An aspartate on one helix of the VRR-NUC domain-containing protein from Nesterenkonia lay amid the methionine, leucine and tyrosine side chains of the site considered here. The binder was a nanobody of 121 residues, numbered sequentially along its chain.

Target sequence: MRRQHTKRMSEAELQSAVVDMLTLYGWKWHHETDSRKSKRGFPDFIAAHTSGRLMLIELKGYNSRGRLGKVTVEQQQWLDVWRQVGAWIDGHQISSHAWKPENLHSGAILRALDIRKR

Starting nanobody: QVQLQESGGGLVQAGGSLRLSCAASRSISIPAMYNWYRQPPGMQRELVATIFSSGSTLYADSVKGRFTISRDRARNTVYLQMNSLKPEDTGVYYCNAAYRDYYTGEVLEYWGQGTQVTVSS

In silico complex, binder last:
């Protein structure tokens, strides 16, 4: 039987690529590493850039069984609040994202983090 | 200044393989990413593959499962292994590296001059 599956990107692998891009493009960022001390569902990353941009970022990757992590109700509530706040601010300087490996592969993450291009 | 030099291009029949190399002129800080781009005849340059300093990789949909990007830190060289080549893979392949300048904070990109890959049917 021919194997159809390629190795799918874990959340940790996605995180490493995102951290490399945040660092490359000059973002100041914080990664929440202890969820027990955080409000339930708070995003994995908060990132700011002196160009006036702020991002709240949730990452999801595939587990060893090939299942993609899901955004929880609490996580979605946090992302939605920040998205609504950003909609009030002219120019959409605040944004929130739930990124998965497909967003890396499509180039969407790179385009969002490359502040040299608007 | 870092200079990038591609090699390993050439003429190959469909279904064949090639391995491209991209050698950096000197050992410097690990770039945030190395990229391979290609420019098909009469078309715009397109991203083919990326390797991040973390070791994570990404690939264009058109090459997934056929192409593999890798690096040899000791030789300051990045590779693109291209298997099961198709005529639509024909183009000039460019190596690209991206760094953050330590002093200015600017993103610096370095490009090779390109190597021709031609896949005949």
């Amino acid at each position: 039987m021919r194997r159809q599956h390629t190795k799918r990107m874990s959340e940790a692998e996605l995180q490493s690529a995102v951290v490399d891009m945040l660092t490359l493009y000059g973002w100041k960022w914080h990664h929440e590493t202890d969820s027990r001390k955080s409000k339930r569902g708070f995003p994995d990353f908060i990132a700011a850039h002196t160009s006036g941009r702020l991002m709240l970022i949730e990452l999801k990757g595939y587990n060893s069984r090939g299942r993609l992590g899901k955004v929880t109700v609490e996580q979605q509530q946090w992302l939605d609040v920040w998205r609504q706040v950003g909609a009030w601010i002219d120019g959409h300087q605040i944004s929130s994202h739930a990124w998965k490996p497909e967003n890396l592969h499509s180039g969407a993450i790179l385009r969002a983090l490359d502040i040299r291009k608007r | 200044q870092v200079q990038l030099q591609e090699s390993g291009g050439g003429l190959v029949q469909a279904g064949g393989s090639l391995r491209l190399s991209c050698a950096a002129s000197r050992s410097i800080s690990i770039p945030a990413m190395y990229n391979w781009y290609r420019q098909p005849p009469g078309m715009q340059r397109e991203l083919v593959a990326t390797i991040f300093s973390s070791g994570s990789t990404l690939y264009a949909d058109s090459v997934k499962g056929r192409f593999t990007i890798s690096r040899d830190r000791a030789r300051n060289t990045v590779y693109l292994q291209m298997n099961s080549l198709k005529p639509e893979d024909t183009g000039v392949y460019y190596c690209n590296a991206a760094y953050r300048d330590y002093y200015t904070g600017e993103v610096l990109e370095y490009w090779g001059q390109g190597t021709q890959v031609t896949v005949s049917s």

All structures and changes in binding described here were computed, and none was measured. Each mutant was built on, and compared with, the best design so far, called the parent.

The first mutant examined was S53M+Y99H. The prediction was little change in binding. In CDR2, S53 had hydrogen-bonded to target D20; methionine rested against that aspartate and bonded to it through the backbone, perhaps making up for the lost hydroxyl. CDR3 position 99 only grazed target L24 with either side chain. The parent was retained.

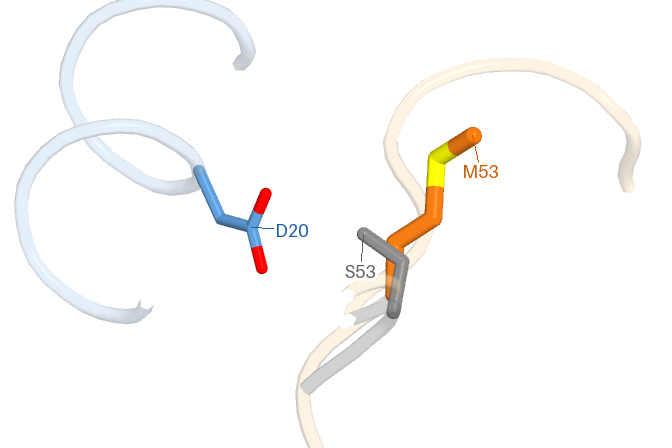
Binder mutation S53M beside target D20, with the old side chain gray, the new one orange and target residues blue. Here and below, any dashes link polar atoms that lie close in one sampled model; only those that persist from model to model count as bonds in the text.

If the binder instead acquired S53H+V107F, the complex was expected to be about as stable as before. H53 also bonded to target D20 through its backbone. In CDR3, F107 covered the same target residues as valine had, L24, Y25 and R116, while binder R100 gained a hydrogen bond to the backbone of target Y25. With no net benefit, neither mutation was kept.

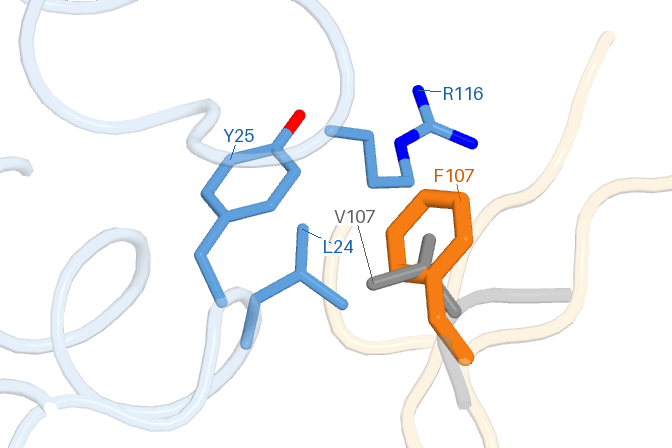
Binder mutation V107F with target L24, Y25 and R116.

When R100T was introduced into the parent, predicted binding weakened. The CDR3 arginine had lain against target L24, and with threonine the nanobody could not be placed reliably. Arginine has a long hydrocarbon stem that can cover a leucine, and a short, branched side chain probably could not substitute. R100 stayed.

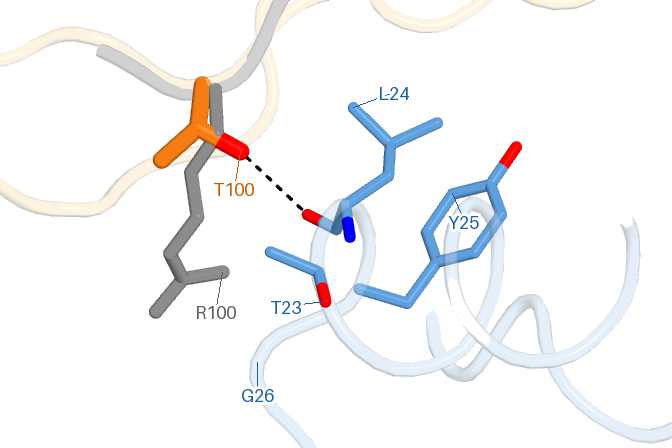
Binder mutation R100T with target T23, L24, Y25 and G26.

The next mutant carried S56T, and the computed verdict was strongly stabilizing. In CDR2, serine had hydrogen-bonded to the backbone of target E13. Threonine preserved that bond and added packing against target E13 and A17, while binder L58 reached target H105. The extra methyl group apparently filled space along the helix without sacrificing the hydroxyl. This mutant became the parent.

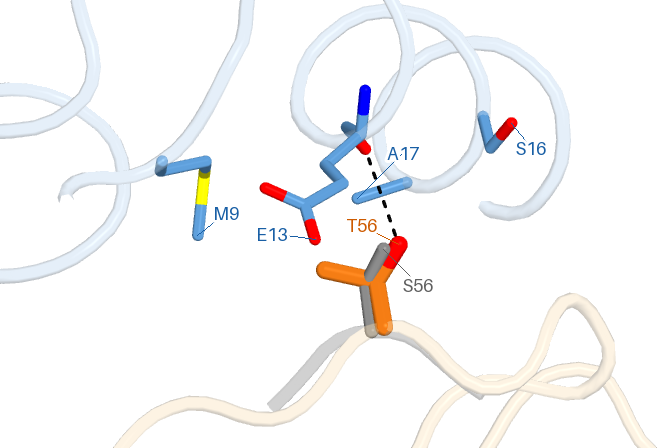
Binder mutation S56T with target M9, E13, S16 and A17.

For T56I+R100I, the prediction was a large loss of binding. No dependable pose emerged. Isoleucine removed the hydroxyl that had bonded to target E13, and also replaced the arginine lying over target L24 and G26. Either change could have been responsible, and both were discarded.

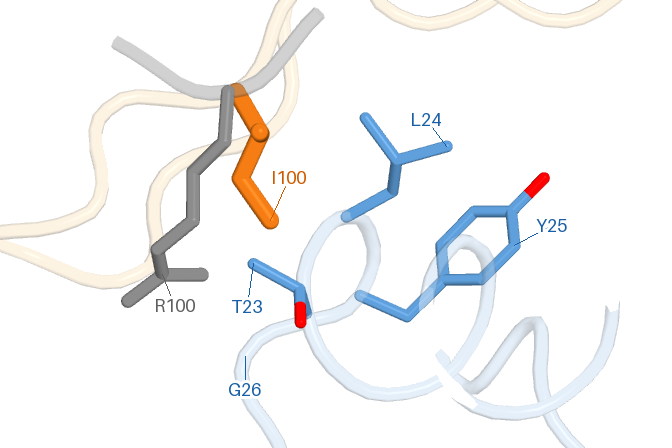
Binder mutation R100I with target T23, L24, Y25 and G26.

With A32N+S54R in the binder, the complex was expected to be more stable. In CDR1, A32 had touched target L24; asparagine kept that contact, and also packed against and hydrogen-bonded to target D20. In CDR2, R54 gave up serine's hydrogen bonds to D20 but stayed against target S16, to which binder T56 now bonded. An amide is a good partner for a carboxylate, although the gain could not be assigned to either mutation alone. Both were carried forward.

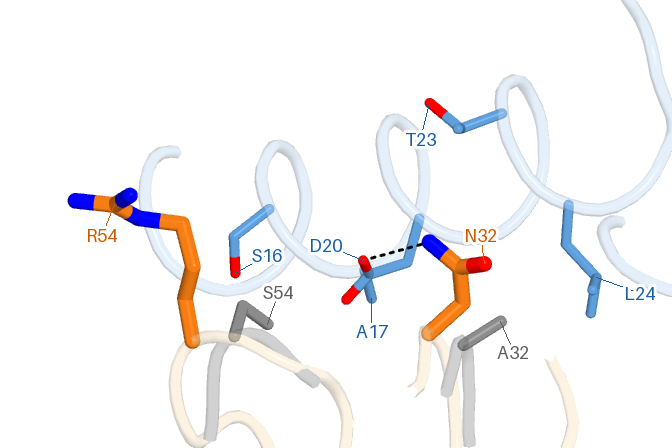
Binder mutations A32N and S54R with target S16, A17, D20, T23 and L24.

Introducing R54I into this parent weakened predicted binding. Both side chains lay against target S16, so the contacts did not explain the loss. A polar side chain may simply have suited this helix face better, with its serine and nearby acidic residues. The arginine was kept.

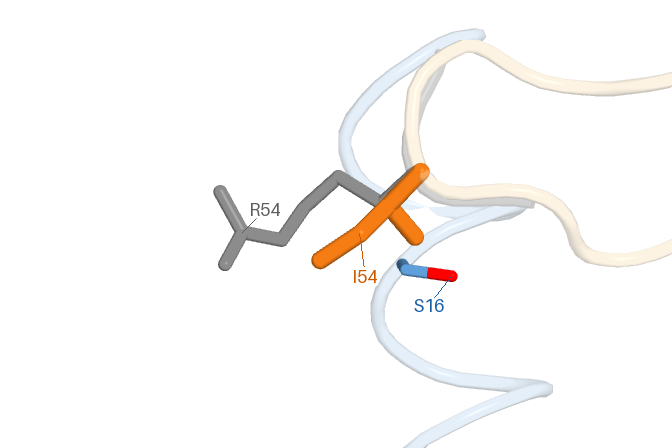
Binder mutation R54I beside target S16.

The combination F52Y+R100I was computed to be strongly destabilizing, and it yielded no trustworthy pose. F52 in CDR2 had sat on target A17, D20 and M21, where an added hydroxyl might have been hard to bury. However, the mutant also lacked R100, whose replacement alone had been harmful, so tyrosine could not be judged separately. The parent stood.

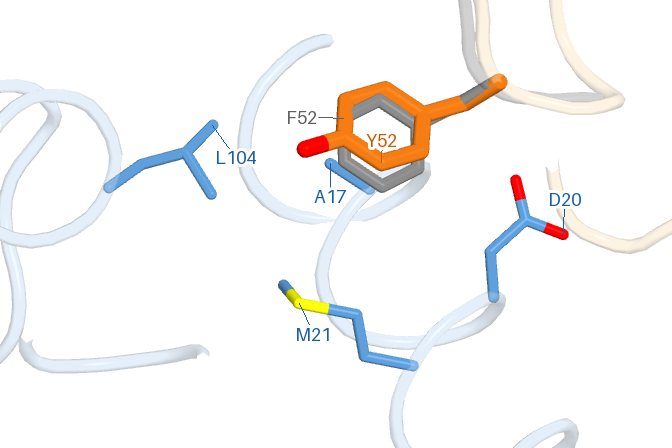
Binder mutation F52Y, laid onto the parent's pose, with target A17, D20, M21 and L104.

M33F+Y102F came next, with a predicted reduction in binding. In CDR1, M33 had touched target L24, and phenylalanine reached Y25 as well. However, binder N32 lost its hold on target D20 and L24, while binder P31 came against D20, T23 and L24. The rigid ring may have displaced the loop, trading a hydrogen bond for packing. CDR3 position 102 made no lasting contact in either form. The pair was dropped.

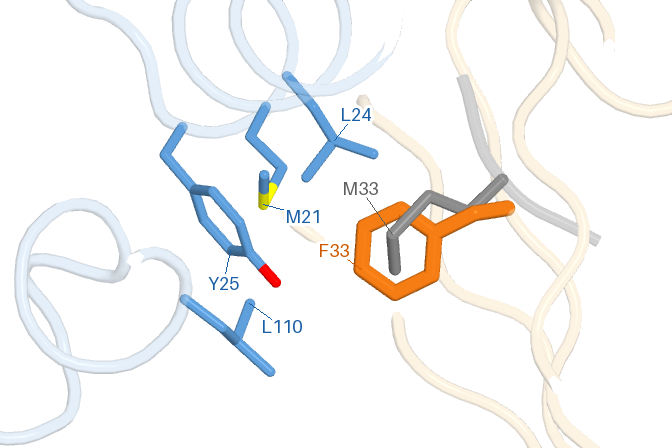
Binder mutation M33F with target M21, L24, Y25 and L110.

Given M33V+R100F, the binder was expected to form a less stable complex. The shorter V33 scarcely reached target L24. F100 kept arginine's contacts with target L24 and G26 and added Y25, yet the pair still fell short. Lost reach at 33, lost charge at 100, or both could have accounted for this, and the parent was unchanged.

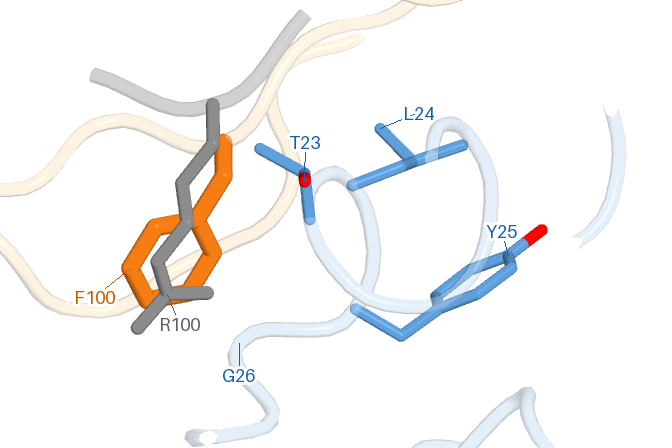
Binder mutation R100F with target T23, L24, Y25 and G26.

When Y34L+L58A was introduced, predicted binding improved. CDR1 position 34 had no persistent target contact before or after, and in CDR2 alanine still touched target L104, as leucine had. The differences lay elsewhere: binder M33 reached target L110, the backbone of binder Y59 bonded to target H105, and binder R100 left target G26. Trimming the side chains may have let the nanobody settle closer to the helix bearing L104 and H105, though neither mutation was tested alone. This mutant became the parent.

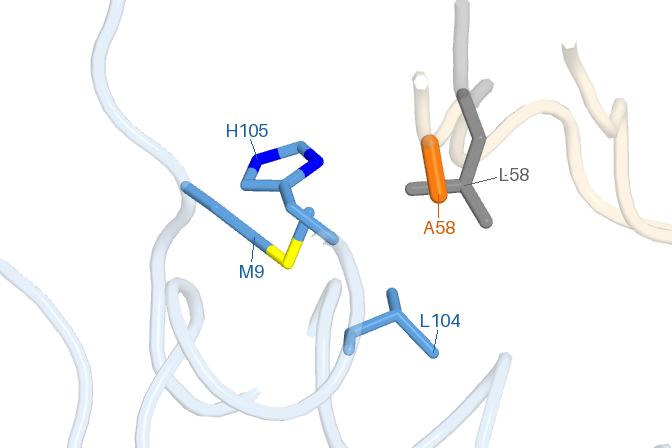
Binder mutation L58A with target M9, L104 and H105.

The mutant A58Y+E109L was computed to be roughly neutral. Y58 lay against target H105 and G107 instead of L104, and L109 in CDR3 gave up glutamate's salt bridge to target R116. The M33 contact with target L110 and the Y59 bond to H105 disappeared, while binder framework residue K64 switched from packing on H105 to bonding with its backbone. Gains and losses may have cancelled, and the mutations were not adopted.

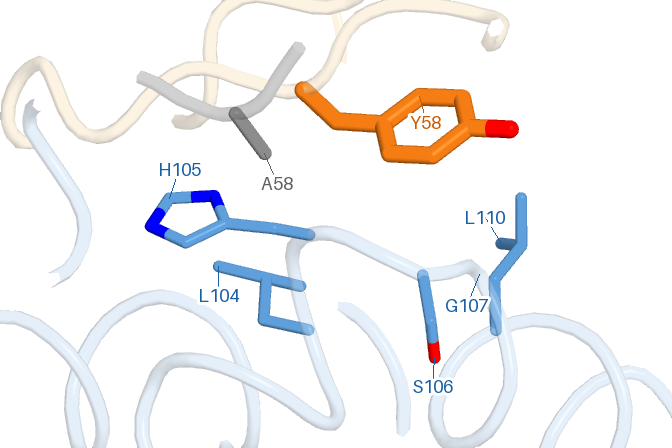
Binder mutation A58Y with target L104, H105, S106, G107 and L110.

For R54H+Y59L, the prediction was again little change in binding. Histidine hydrogen-bonded to target S16, where arginine had packed. In CDR2, L59 preserved the bond to target H105, which used the binder's backbone and so did not require the tyrosine ring. The parent was retained.

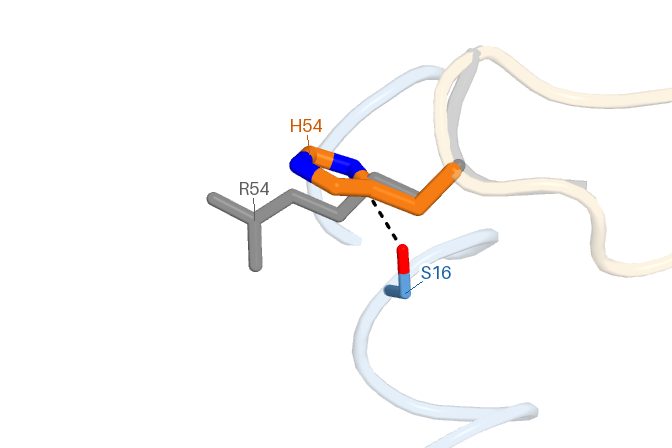
Binder mutation R54H beside target S16.

If the binder took on F52I+E109Q, the complex was expected to be far less stable. The nanobody no longer had a well-defined pose. F52 had spanned target A17, D20, M21 and L104, a surface that isoleucine probably covered less well than a flat ring. Glutamine removed the charge that paired with target R116, but the earlier mutant containing E109L had held up without it. Suspicion therefore fell mainly on F52I, without proof, and neither mutation was kept.

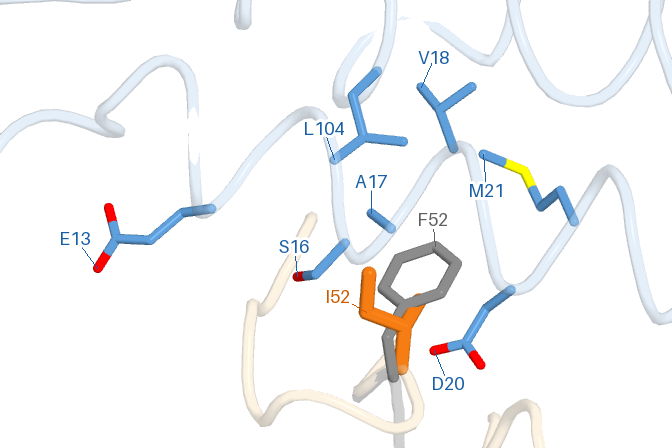
Binder mutation F52I, laid onto the parent's pose, with target E13, S16, A17, D20, M21 and L104.

Introducing R54N+A58L greatly weakened predicted binding. N54 stayed against target S16 and bonded to the backbone of E13, and the restored L58 touched target L104, but the pose shifted. Binder T56 lost its bond to E13 and its contact with A17, and binder M33 left target L110. Asparagine may have competed with T56, or leucine may have undone the closer fit. The parent stood.

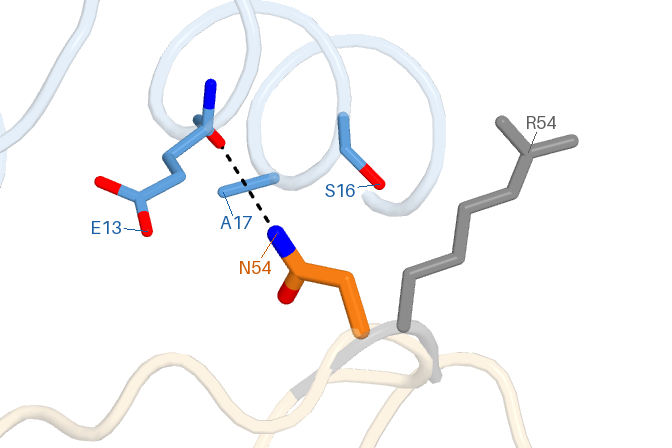
Binder mutation R54N with target E13, S16 and A17.

The mutant T56V+R100Y received a computed verdict of destabilizing. Valine, shaped like threonine but lacking its hydroxyl, still touched target M9 and E13 but lost the A17 contact and the hydrogen bonds to E13 and S16. Y100 lay against target T23 instead of L24. Both changes plausibly contributed, and both were rejected.

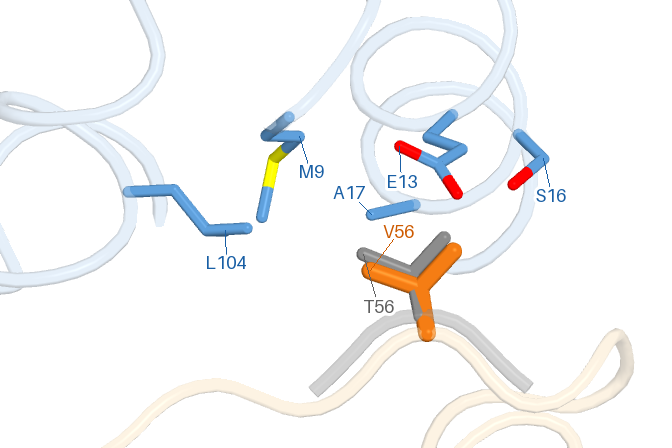
Binder mutation T56V with target M9, E13, S16, A17 and L104.

The best design overall was A32N+Y34L+S54R+S56T+L58A. It was predicted to bind far better than the starting nanobody, with a confidently modelled interface.

Final nanobody: QVQLQESGGGLVQAGGSLRLSCAASRSISIPNMLNWYRQPPGMQRELVATIFSRGTTAYADSVKGRFTISRDRARNTVYLQMNSLKPEDTGVYYCNAAYRDYYTGEVLEYWGQGTQVTVSS

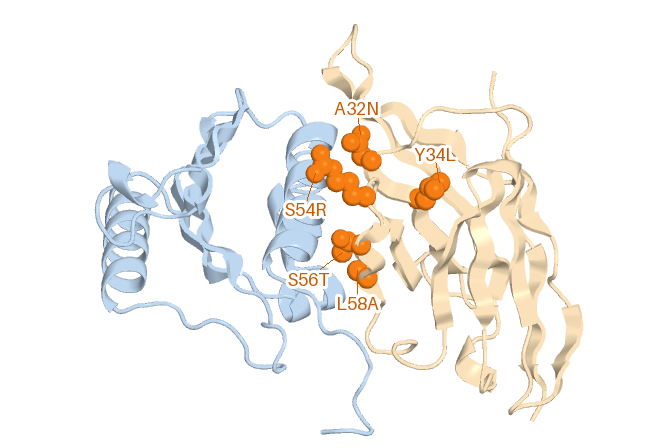
The whole final complex, with the target pale blue, the binder pale orange and side chains that differ from the start as orange spheres.

The predictions favored a binder that combined hydrogen bonding with close packing along the target helix from E13 to Y25. The clearest preference was for threonine at binder position 56, offering a hydroxyl to target E13 and S16 and a methyl group for packing. Target D20 was served by N32 and S53, though position 53 appeared tolerant. F52 covered target A17, M21 and L104, while M33, R100 and V107 gathered around target L24. Position 54 favored arginine over isoleucine, with histidine apparently acceptable. Alanine at 58, together with leucine at 34, accompanied a backbone bond from position 59 to target H105, although a mutant with tyrosine at 58 fared about as well. The salt bridge from E109 to target R116 seemed less essential.

The predictions argued against shortening R100 to threonine and, with less certainty because the mutations came in pairs, against other replacements of R100, loss of the hydroxyl at 56, substitution of F52 or M33, and asparagine at 54 combined with leucine at 58. Added hydrophobic bulk brought no predicted gain where it displaced these polar contacts.